User: My target is a bacterial DUF86 domain-containing protein, and my binder is an antibody Fv.

Target: MKDDRLYAVHVRESIEKIESYTREGKKTFLADSKTQDAVVRNLQILAESSKRLSDGLKARHAQIDWSSIAGFRNVAVHEYLGIDLGQIWDIVERDLPPLKKAIADILKQLGVT

Starting Fv: VH: EVQLVQSGAEVKKPGESLKISCKGSGYTFTLTFIGWVRQMPGKGLEWMGDIALDDGNTYYSEKFKVQVTISADKSISTAYLQWSSLKASDTAMYYCARFDFSGRLYFDYWGQGTLVTVSS VL: DIVMTQTPLSLSVTPGQPASISCRSSQSLDYFLFKVLLHWYLQKPGQSPQLLIYEVSKRYEGVPDRFSGSGSGTDFTLKISRVEAEDVGVYYCMQYVLTEFTFGQGTKVEIK

Structure prediction before any mutation:
């Protein structure tokens, strides 16, 4: 329980960093490799933090696809193995806002504001 | 055989306390959640809250959060729903139901229900 | 808050004919990082609810194949291909969203 509070906060923080880095929109994201690297790194940190969450918490909040989040550990920008930058942007634009809301609700249930 | 057996019907007066029970058998009790669902006379189903039996954490509907207490005694595979002060509006059928750690979040087994009648 | 709206609220069906029940969610979580946790229950007269369909379209064990579920986004449907006398009761959709389980108001199915 105590560890779940810590790692849920880390998930929220990783989302907030990605939001900050992408504030200037898709065109800037696609043109700036430093921004791309920062987003990818924070997706990986998000995945590591979610791994540390307890099985009971994940089962109770299984509307979140925790296996898809765990897959962020393997996200890389590579010409040979690369994930599509457009796909990364779709995650940031479409999926992170509702994920942030879901994590905020989890934190509220854990007694964190 | 998975079973959830609830305590018997209750007739109470406003202001009285009440604790009803739900006993699970035929499965590993601590690898599940027990939820409580209210059905007012002639009305639909309402989720009230649930308890994780591995660590005792409770989750409440905002509607019922301050009205009831959910608890469990793992040593006897039993979950509880409790009121400190009943109101006539608490007259309803109360079901317990379980869901497991599979992440499907469905109630696969239900108790038989406990009818609670609160009248002066 | 999430609202689940069922239509119709009551349905009278000739035995052997099909029936269709709609359930609309006020919010969709049909995204890459989310699962659609929409389930259907039947409460027969005088009985506890029983699970019929889970995750939109999957039949629970022992449920006859005349029951099927479909839908996406905010709109979901339960179909009974041939209604039998034992299918009488109240049908509820239920969705899990944002730490809460929310039931629709129910659809009463009767034989006429």
């Amino acid at each position: 329980m105590k560890d779940d509070r810590l790692y849920a906060v880390h998930v929220r923080e990783s989302i907030e960093k990605i939001e900050s880095y992408t504030r200037e929109g898709k065109k800037t994201f696609l043109a700036d490799s430093k921004t791309q690297d920062a987003v990818v790194r924070n997706l990986q940190i998000l995945a590591e933090s979610s791994k540390r969450l307890s099985d009971g918490l994940k089962a109770r909040h299984a509307q979140i696809d925790w296996s898809s989040i765990a897959g962020f550990r393997n996200v890389a920008v590579h010409e040979y193995l690369g994930i599509d930058l457009g796909q990364i942007w779709d995650i940031v634009e479409r999926d992170l806002p509702p994920l942030k809301k879901a994590i905020a609700d989890i934190l509220k249930q854990l007694g964190v504001t | 055989e998975v079973q959830l057996v609830q305590s018997g019907a209750e007739v109470k007066k406003p202001g009285e306390s009440l604790k009803i029970s739900c006993k699970g058998s035929g499965y590993t009790f601590t690898l599940t959640f027990i939820g409580w669902v209210r059905q007012m006379p002639g009305k639909g189903l309402e989720w009230m809250g649930d308890i994780a039996l591995d660590d005792g954490n409770t989750y409440y509907s905002e509607k019922f959060k301050v009205q009831v207490t959910i608890s469990a005694d793992k040593s006897i595979s039993t979950a509880y729903l409790q009121w400190s002060s009943l109101k006539a509006s608490d007259t309803a059928m109360y079901y317990c139901a379980r869901f497991d750690f599979s992440g499907r979040l469905y109630f696969d087994y239900w108790g038989q229900g406990t009818l609670v009648t609160v009248s002066s | 808050d999430i609202v689940m709206t069922q239509t119709p609220l009551s349905l009278s069906v000739t035995p052997g004919q099909p029936a269709s029940i709609s359930c609309r969610s006020s919010q969709s979580l049909d995204y890459f990082l989310f699962k659609v946790l929409l389930h259907w229950y039947l409460q027969k007269p005088g009985q506890s609810p029983q699970l019929l369909i889970y995750e939109v379209s999957k039949r629970y064990e022992g449920v006859p194949d005349r029951f099927s579920g479909s839908g996406s986004g905010t709109d979901f449907t339960l179909k009974i291909s041939r209604v039998e006398a034992e299918d009488v009761g109240v049908y509820y959709c239920m969705q899990y969203v944002l730490t809460e389980f929310t039931f629709g108001q129910g659809t009463k199915v009767e034989i006429k």

Where do they meet?

Expert: The site is mostly helical, spanning parts of target Asp55 to Phe72 and Ile91 to Gln109, with a loop from His61 to Asp65. All structures and binding changes here come from computer prediction, not from experiment. Numbering is sequential along each chain.

User: What does VH Leu105Tyr do?

Expert: VH Leu105, in CDR-H3, rests against target Arg60 and Ala62. The change is predicted to destabilize the complex, so the starting design remains the running best. The mutant has no reliable pose, but the ring may be too bulky beside the target loop.

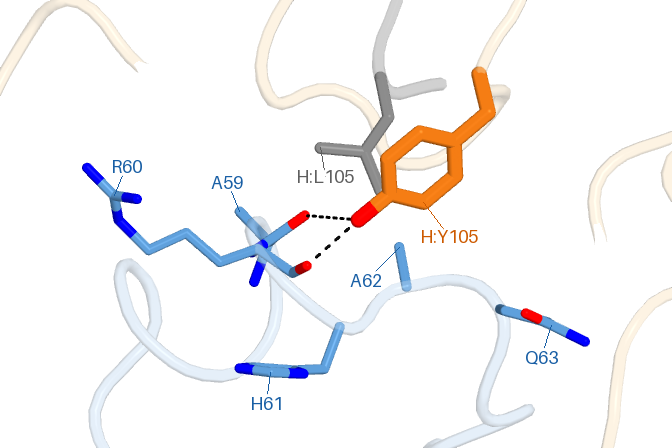
VH Leu105Tyr, with the old side chain gray, the new one orange and target Ala59 to Gln63 blue. These views use one predicted model apiece and draw its polar contacts as dashes; some don't hold up in repeat predictions, and the text doesn't count them.

User: And VL Phe34Lys?

Expert: VL Phe34, in CDR-L1, lies among target Gln63, Ile64, Pro98, Leu99 and Ala102. Lysine is predicted to destabilize the complex greatly. No dependable pose emerges, plausibly because this largely nonpolar patch cannot compensate a buried charge.

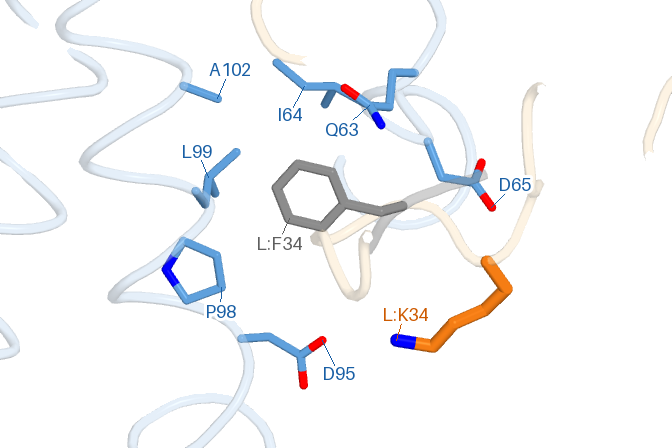
VL Phe34Lys laid onto the earlier pose, near target Ile64, Pro98, Leu99 and Ala102.

User: What about VL Phe34Met + VL Lys35Glu?

Expert: Besides that ring, this replaces VL Lys35, which touches target Asp65 and pairs backbones with target Gln63. Strong destabilization is predicted, with no trustworthy pose. Methionine may fill the patch poorly, or glutamate may repel target Asp65.

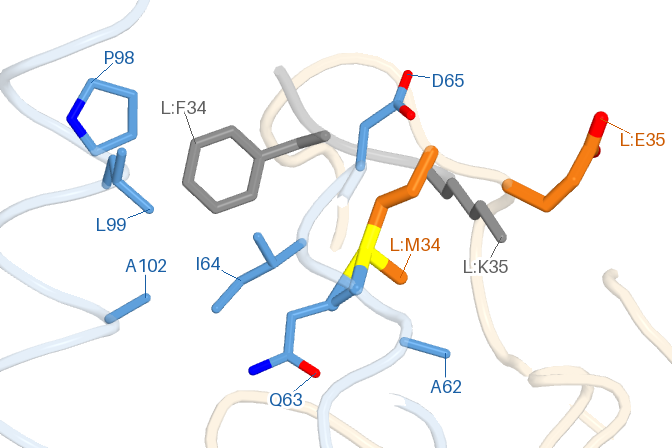
VL Phe34Met + VL Lys35Glu beside target Gln63, Ile64, Asp65 and Pro98.

User: How does VL Val97Leu fare?

Expert: VL Val97, in CDR-L3, leans on target Gln63. Leucine is predicted to stabilize the complex greatly, making this mutant the running best. Its backbone hydrogen-bonds to target Gln63, while VL Asp30 and Tyr31 gain contacts with target Arg94. Some contacts go, including VH Leu105 with target Arg60. The longer side chain may help by reseating the neighboring loops.

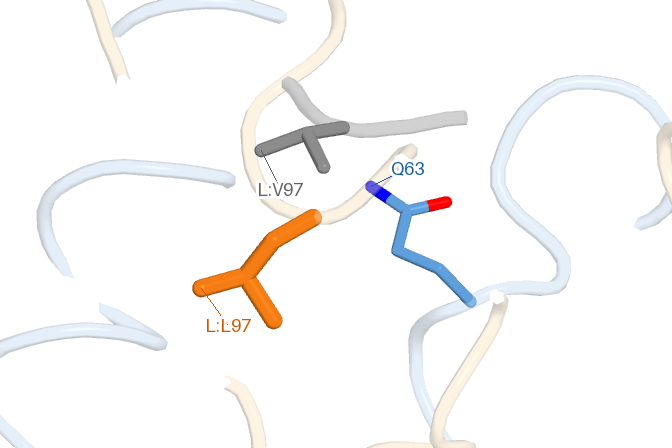
VL Val97Leu next to target Gln63.

User: What happens with VH Phe33Gln + VL Asp30Trp?

Expert: VH Phe33, in CDR-H1, lies against target Arg60, and the VL Asp30 backbone hydrogen-bonds to target Arg94. Together the changes are predicted to destabilize the complex severely, leaving its pose uncertain. Losing a ring beside one arginine or a negative charge near the other could be responsible.

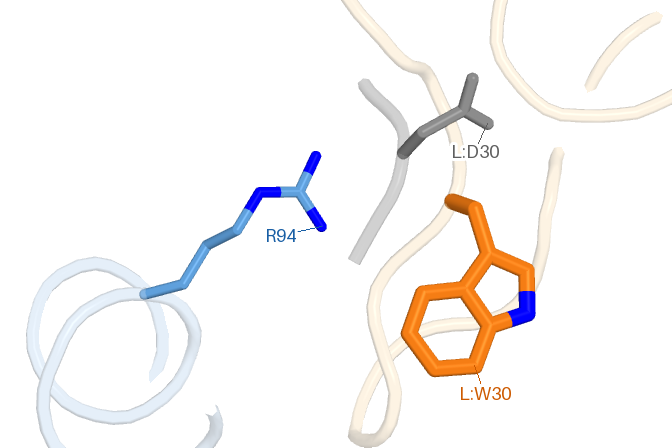
VL Asp30Trp near target Arg94.

User: And VH Leu105Phe?

Expert: In the running best, VH Leu105 touches target Ala62. The prediction is a large destabilization, without a reliable pose. Both phenylalanine and tyrosine fare poorly, which suggests that the ring itself, more than the hydroxyl, is the problem.

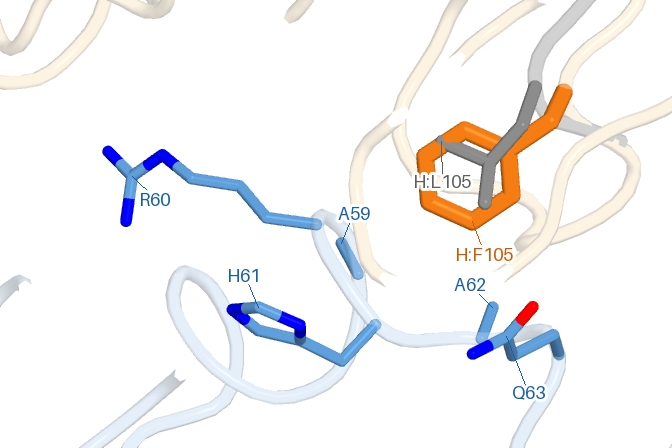
VH Leu105Phe alongside target Ala59 to Gln63.

User: What does VL Phe34Trp do?

Expert: VL Phe34 still occupies the patch around target Ile64 and Leu99. Tryptophan is predicted to destabilize the complex sharply, and no clear pose results. Being aromatic seems insufficient, and the double ring may not fit.

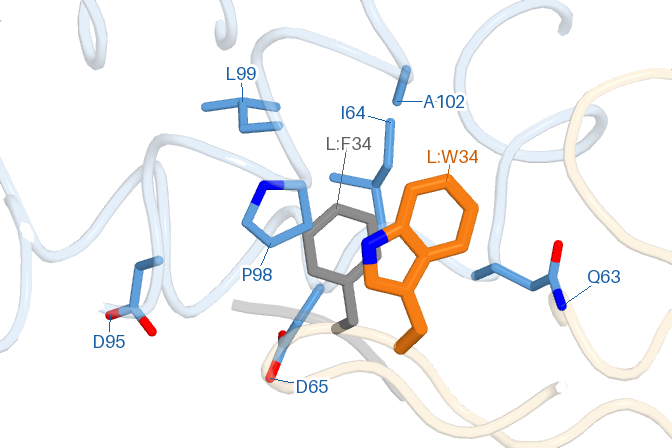
VL Phe34Trp among target Ile64, Pro98, Leu99 and Ala102.

User: How about VL Leu33Phe + VL Leu37Asn?

Expert: In CDR-L1, VL Leu33 contacts target Ser68, Phe72 and Asp95, with its backbone hydrogen-bonded to target Asp65 and Asp95. VL Leu37 rests on target Gln63. This pair is predicted to destabilize the complex greatly. Phenylalanine keeps those bonds and reaches target Ile69, Ile91, Leu96 and Leu99, but asparagine only grazes target Gln63, and VH Phe33, Asp50 and Tyr59 lose target Arg60. Extra local packing apparently cannot offset losses elsewhere.

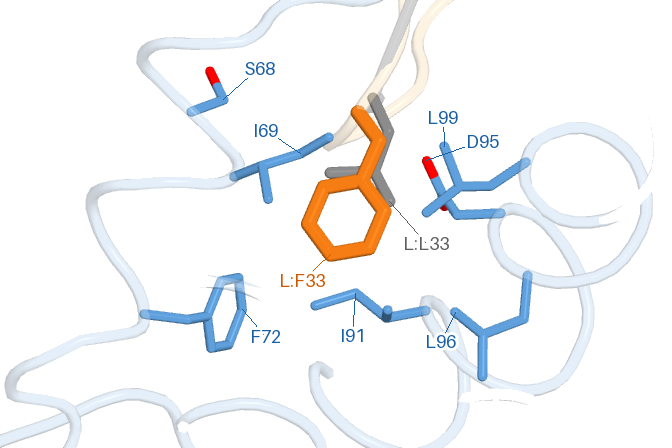
VL Leu33Phe with target Ile69, Phe72, Ile91, Leu96 and Leu99.

User: And VH Leu105Tyr + VL Leu33Asp?

Expert: The VH leucine touches target Ala62, and the VL leucine target Ser68, Phe72 and Asp95. Replacing both is predicted to destabilize the complex heavily, with no dependable pose. Aspartate may suit neither target Phe72 nor the acidic Asp95, though the tyrosine was already unfavorable alone.

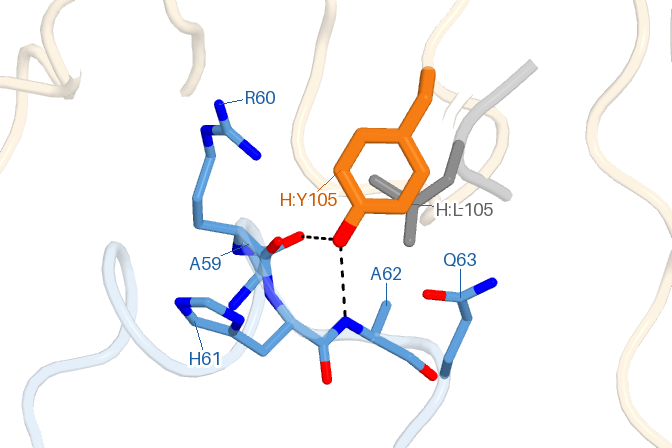
VH Leu105Tyr facing target Ala59 to Gln63.

User: What comes of VH Asp50Gln + VL Leu37Phe?

Expert: VH Asp50, in CDR-H2, forms a salt bridge with target Arg60, while VL Leu37 meets target Gln63. A large destabilization is predicted. Phenylalanine touches target Ala62 and Gln63, but glutamine finds no lasting partner, and VH Tyr59 and Phe99 also lose target Arg60. The missing charge is a likely cause, although this pair does not isolate it.

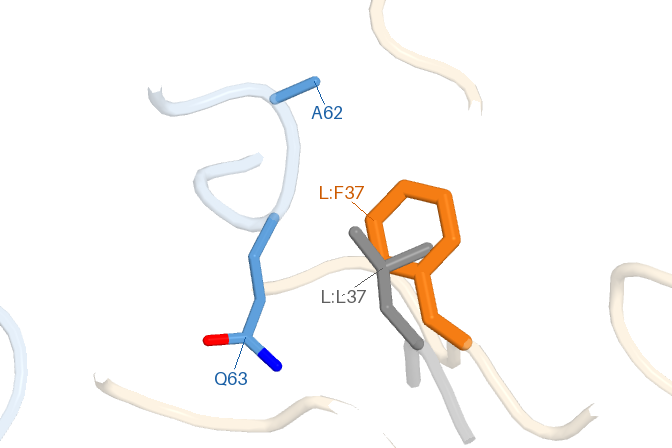
VL Leu37Phe beside target Ala62 and Gln63.

User: What about VH Phe101Ser + VL Phe32Lys?

Expert: VH Phe101, in CDR-H3, sits on target Ala59. VL Phe32 touches target Ser68 and Ile91, and its backbone hydrogen-bonds to target Asp95. The mutant is predicted to stabilize the complex and becomes the running best. Serine only brushes target Ala59, while lysine keeps the backbone bond and lies against target Asp95. A positive charge may suit that acidic neighbor, but neither change can be credited alone.

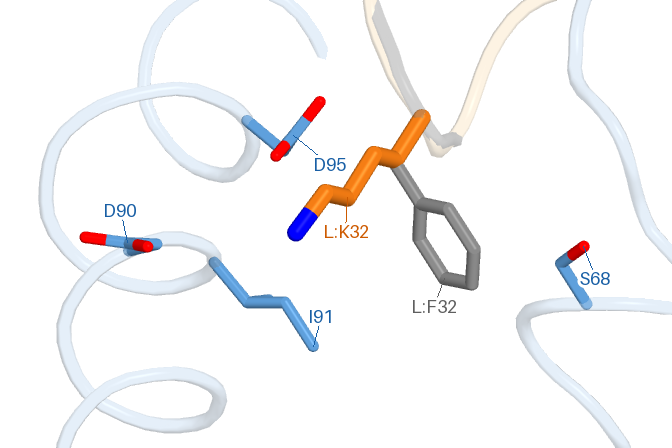
VL Phe32Lys with target Ser68, Asp90, Ile91 and Asp95.

User: And VH Leu105Asn + VL Leu97Trp?

Expert: VH Leu105 now contacts target Ala62 and Gln63, and the VL Leu97 backbone bonds to that same glutamine. These changes are predicted to destabilize the complex greatly. Asparagine has no stable contact, tryptophan lies on target Pro98, and VH Phe33, Asp50 and Tyr59 release target Arg60. Added bulk in VL or lost packing in VH may unseat the Fv.

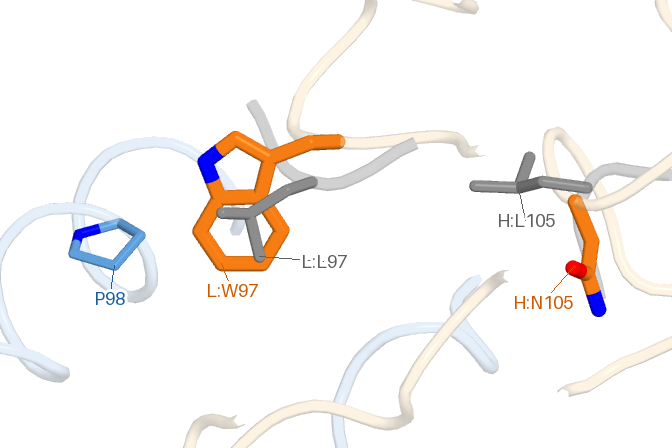
VH Leu105Asn + VL Leu97Trp with target Pro98, the old binder laid onto the new pose.

User: How does VH Phe99Glu fare?

Expert: VH Phe99, in CDR-H3, presses against target Arg60. Glutamate is predicted to destabilize the complex strongly. Although it could in principle pair with arginine, it makes no persistent contact, and the salt bridges from VH Asp50 to target Arg60 and VH Glu62 to target Lys108 disappear. The arginine probably needs a flat surface here more than another acid.

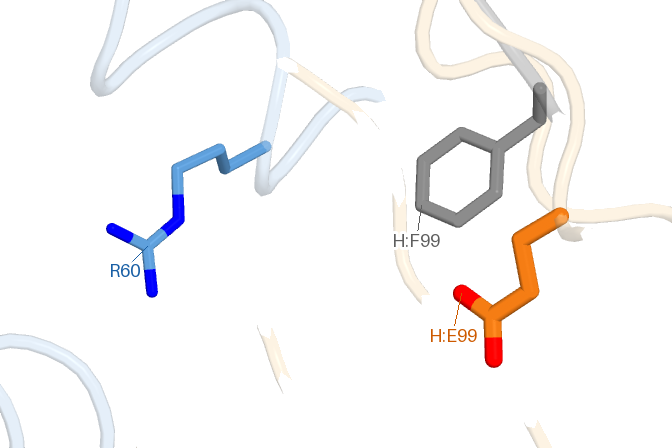
VH Phe99Glu near target Arg60.

User: What does VL Tyr96Glu do?

Expert: VL Tyr96, in CDR-L3, hydrogen-bonds to target Arg60 and touches target Gln63. Severe destabilization is predicted. The pose shifts, glutamate holds no target residue, and VH Asp50 loses its salt bridge. A charge may be poorly accommodated where the ring sat.

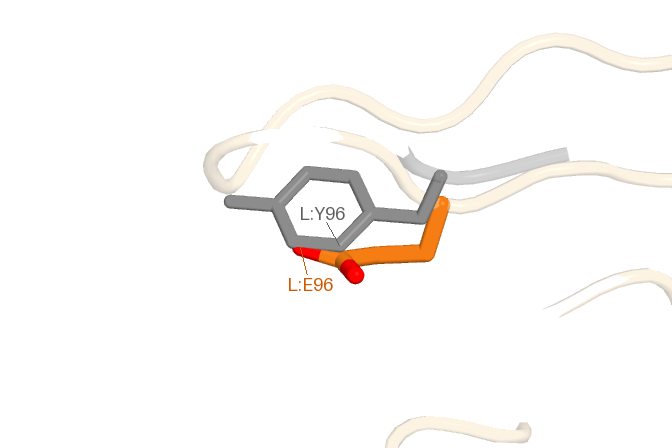
VL Tyr96Glu, with the old binder laid onto the new pose and no target residue close enough to draw.

User: And VL Tyr96Leu?

Expert: This replaces the same tyrosine between target Arg60 and Gln63. Leucine is predicted to stabilize the complex, giving a new running best. It still touches target Gln63 but gives up the hydrogen bond. Backbone hydrogen bonds form from VL Thr99 to target Arg60 and from VH Tyr60 to target Gln109. The hydroxyl thus appears dispensable, and a smaller nonpolar side chain may let its neighbors settle closer.

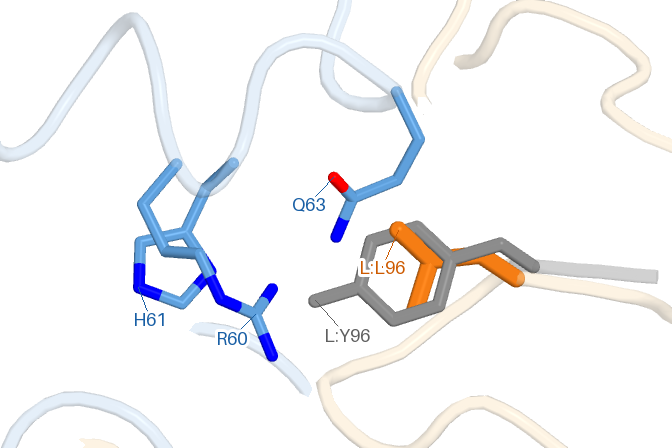
VL Tyr96Leu beside target Arg60, His61 and Gln63.

User: What about VH Asp50Leu?

Expert: VH Asp50 both touches target Arg60 and forms the salt bridge with it. The change is predicted to destabilize the complex greatly. Leucine makes no lasting contact, the pose moves, and VH Tyr59 loses target Arg60. Since glutamine also failed to engage the target here, the negative charge probably matters.

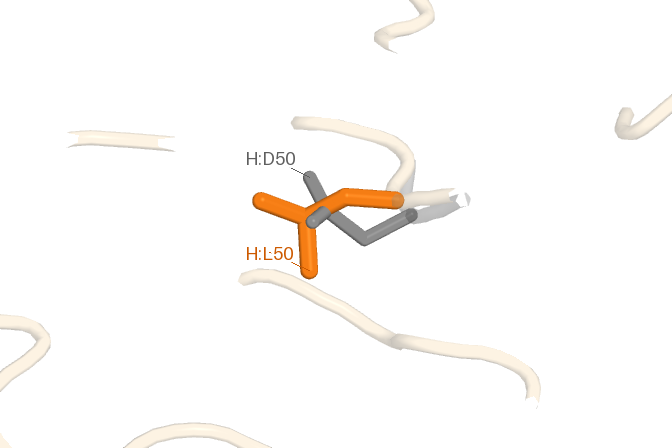
VH Asp50Leu, with the old binder laid onto the new pose and no target residue near enough to show.

User: Which design ranks best overall?

Expert: The one carrying VH Phe101Ser + VL Phe32Lys + VL Tyr96Leu + VL Val97Leu. Relative to the start, these changes are predicted to stabilize the complex greatly, and the interface is modelled with confidence.

Final Fv: VH: EVQLVQSGAEVKKPGESLKISCKGSGYTFTLTFIGWVRQMPGKGLEWMGDIALDDGNTYYSEKFKVQVTISADKSISTAYLQWSSLKASDTAMYYCARFDSSGRLYFDYWGQGTLVTVSS VL: DIVMTQTPLSLSVTPGQPASISCRSSQSLDYKLFKVLLHWYLQKPGQSPQLLIYEVSKRYEGVPDRFSGSGSGTDFTLKISRVEAEDVGVYYCMQLLLTEFTFGQGTKVEIK

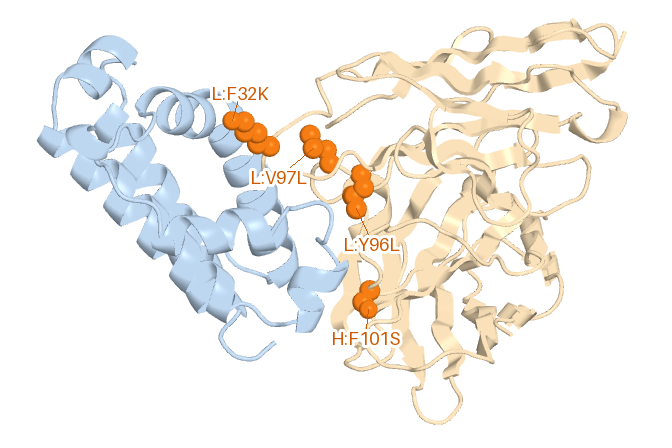
The whole final complex, with the target pale blue, the binder pale orange and side chains that differ from the start as orange spheres.

User: So what does this target want from a binder?

Expert: The predictions favor holding target Arg60 with an aspartate at VH 50, surrounded by the rings of VH Phe33, Tyr59 and Phe99. Single changes support the roles of VH Asp50 and Phe99 most directly.

In CDR-L1, they favor phenylalanine at VL 34 for the patch around target Ile64, Pro98, Leu99 and Ala102. Nearby, VL Leu33 meets target Ile69 and Phe72, and the loop's backbone hydrogen-bonds to target Gln63, Asp65, Arg94 and Asp95.

Around target Gln63, they favor medium-sized nonpolar side chains, with leucine at VL 96, VL 97 and VH 105. Lysine at VL 32 and serine at VH 101 are supported only as a pair.

The predictions argue against aromatic rings at VH 105, lysine or tryptophan at VL 34, glutamate at VH 99 or VL 96, and removing the charge at VH 50. New contacts elsewhere are not expected to make up for losing the salt bridge to target Arg60.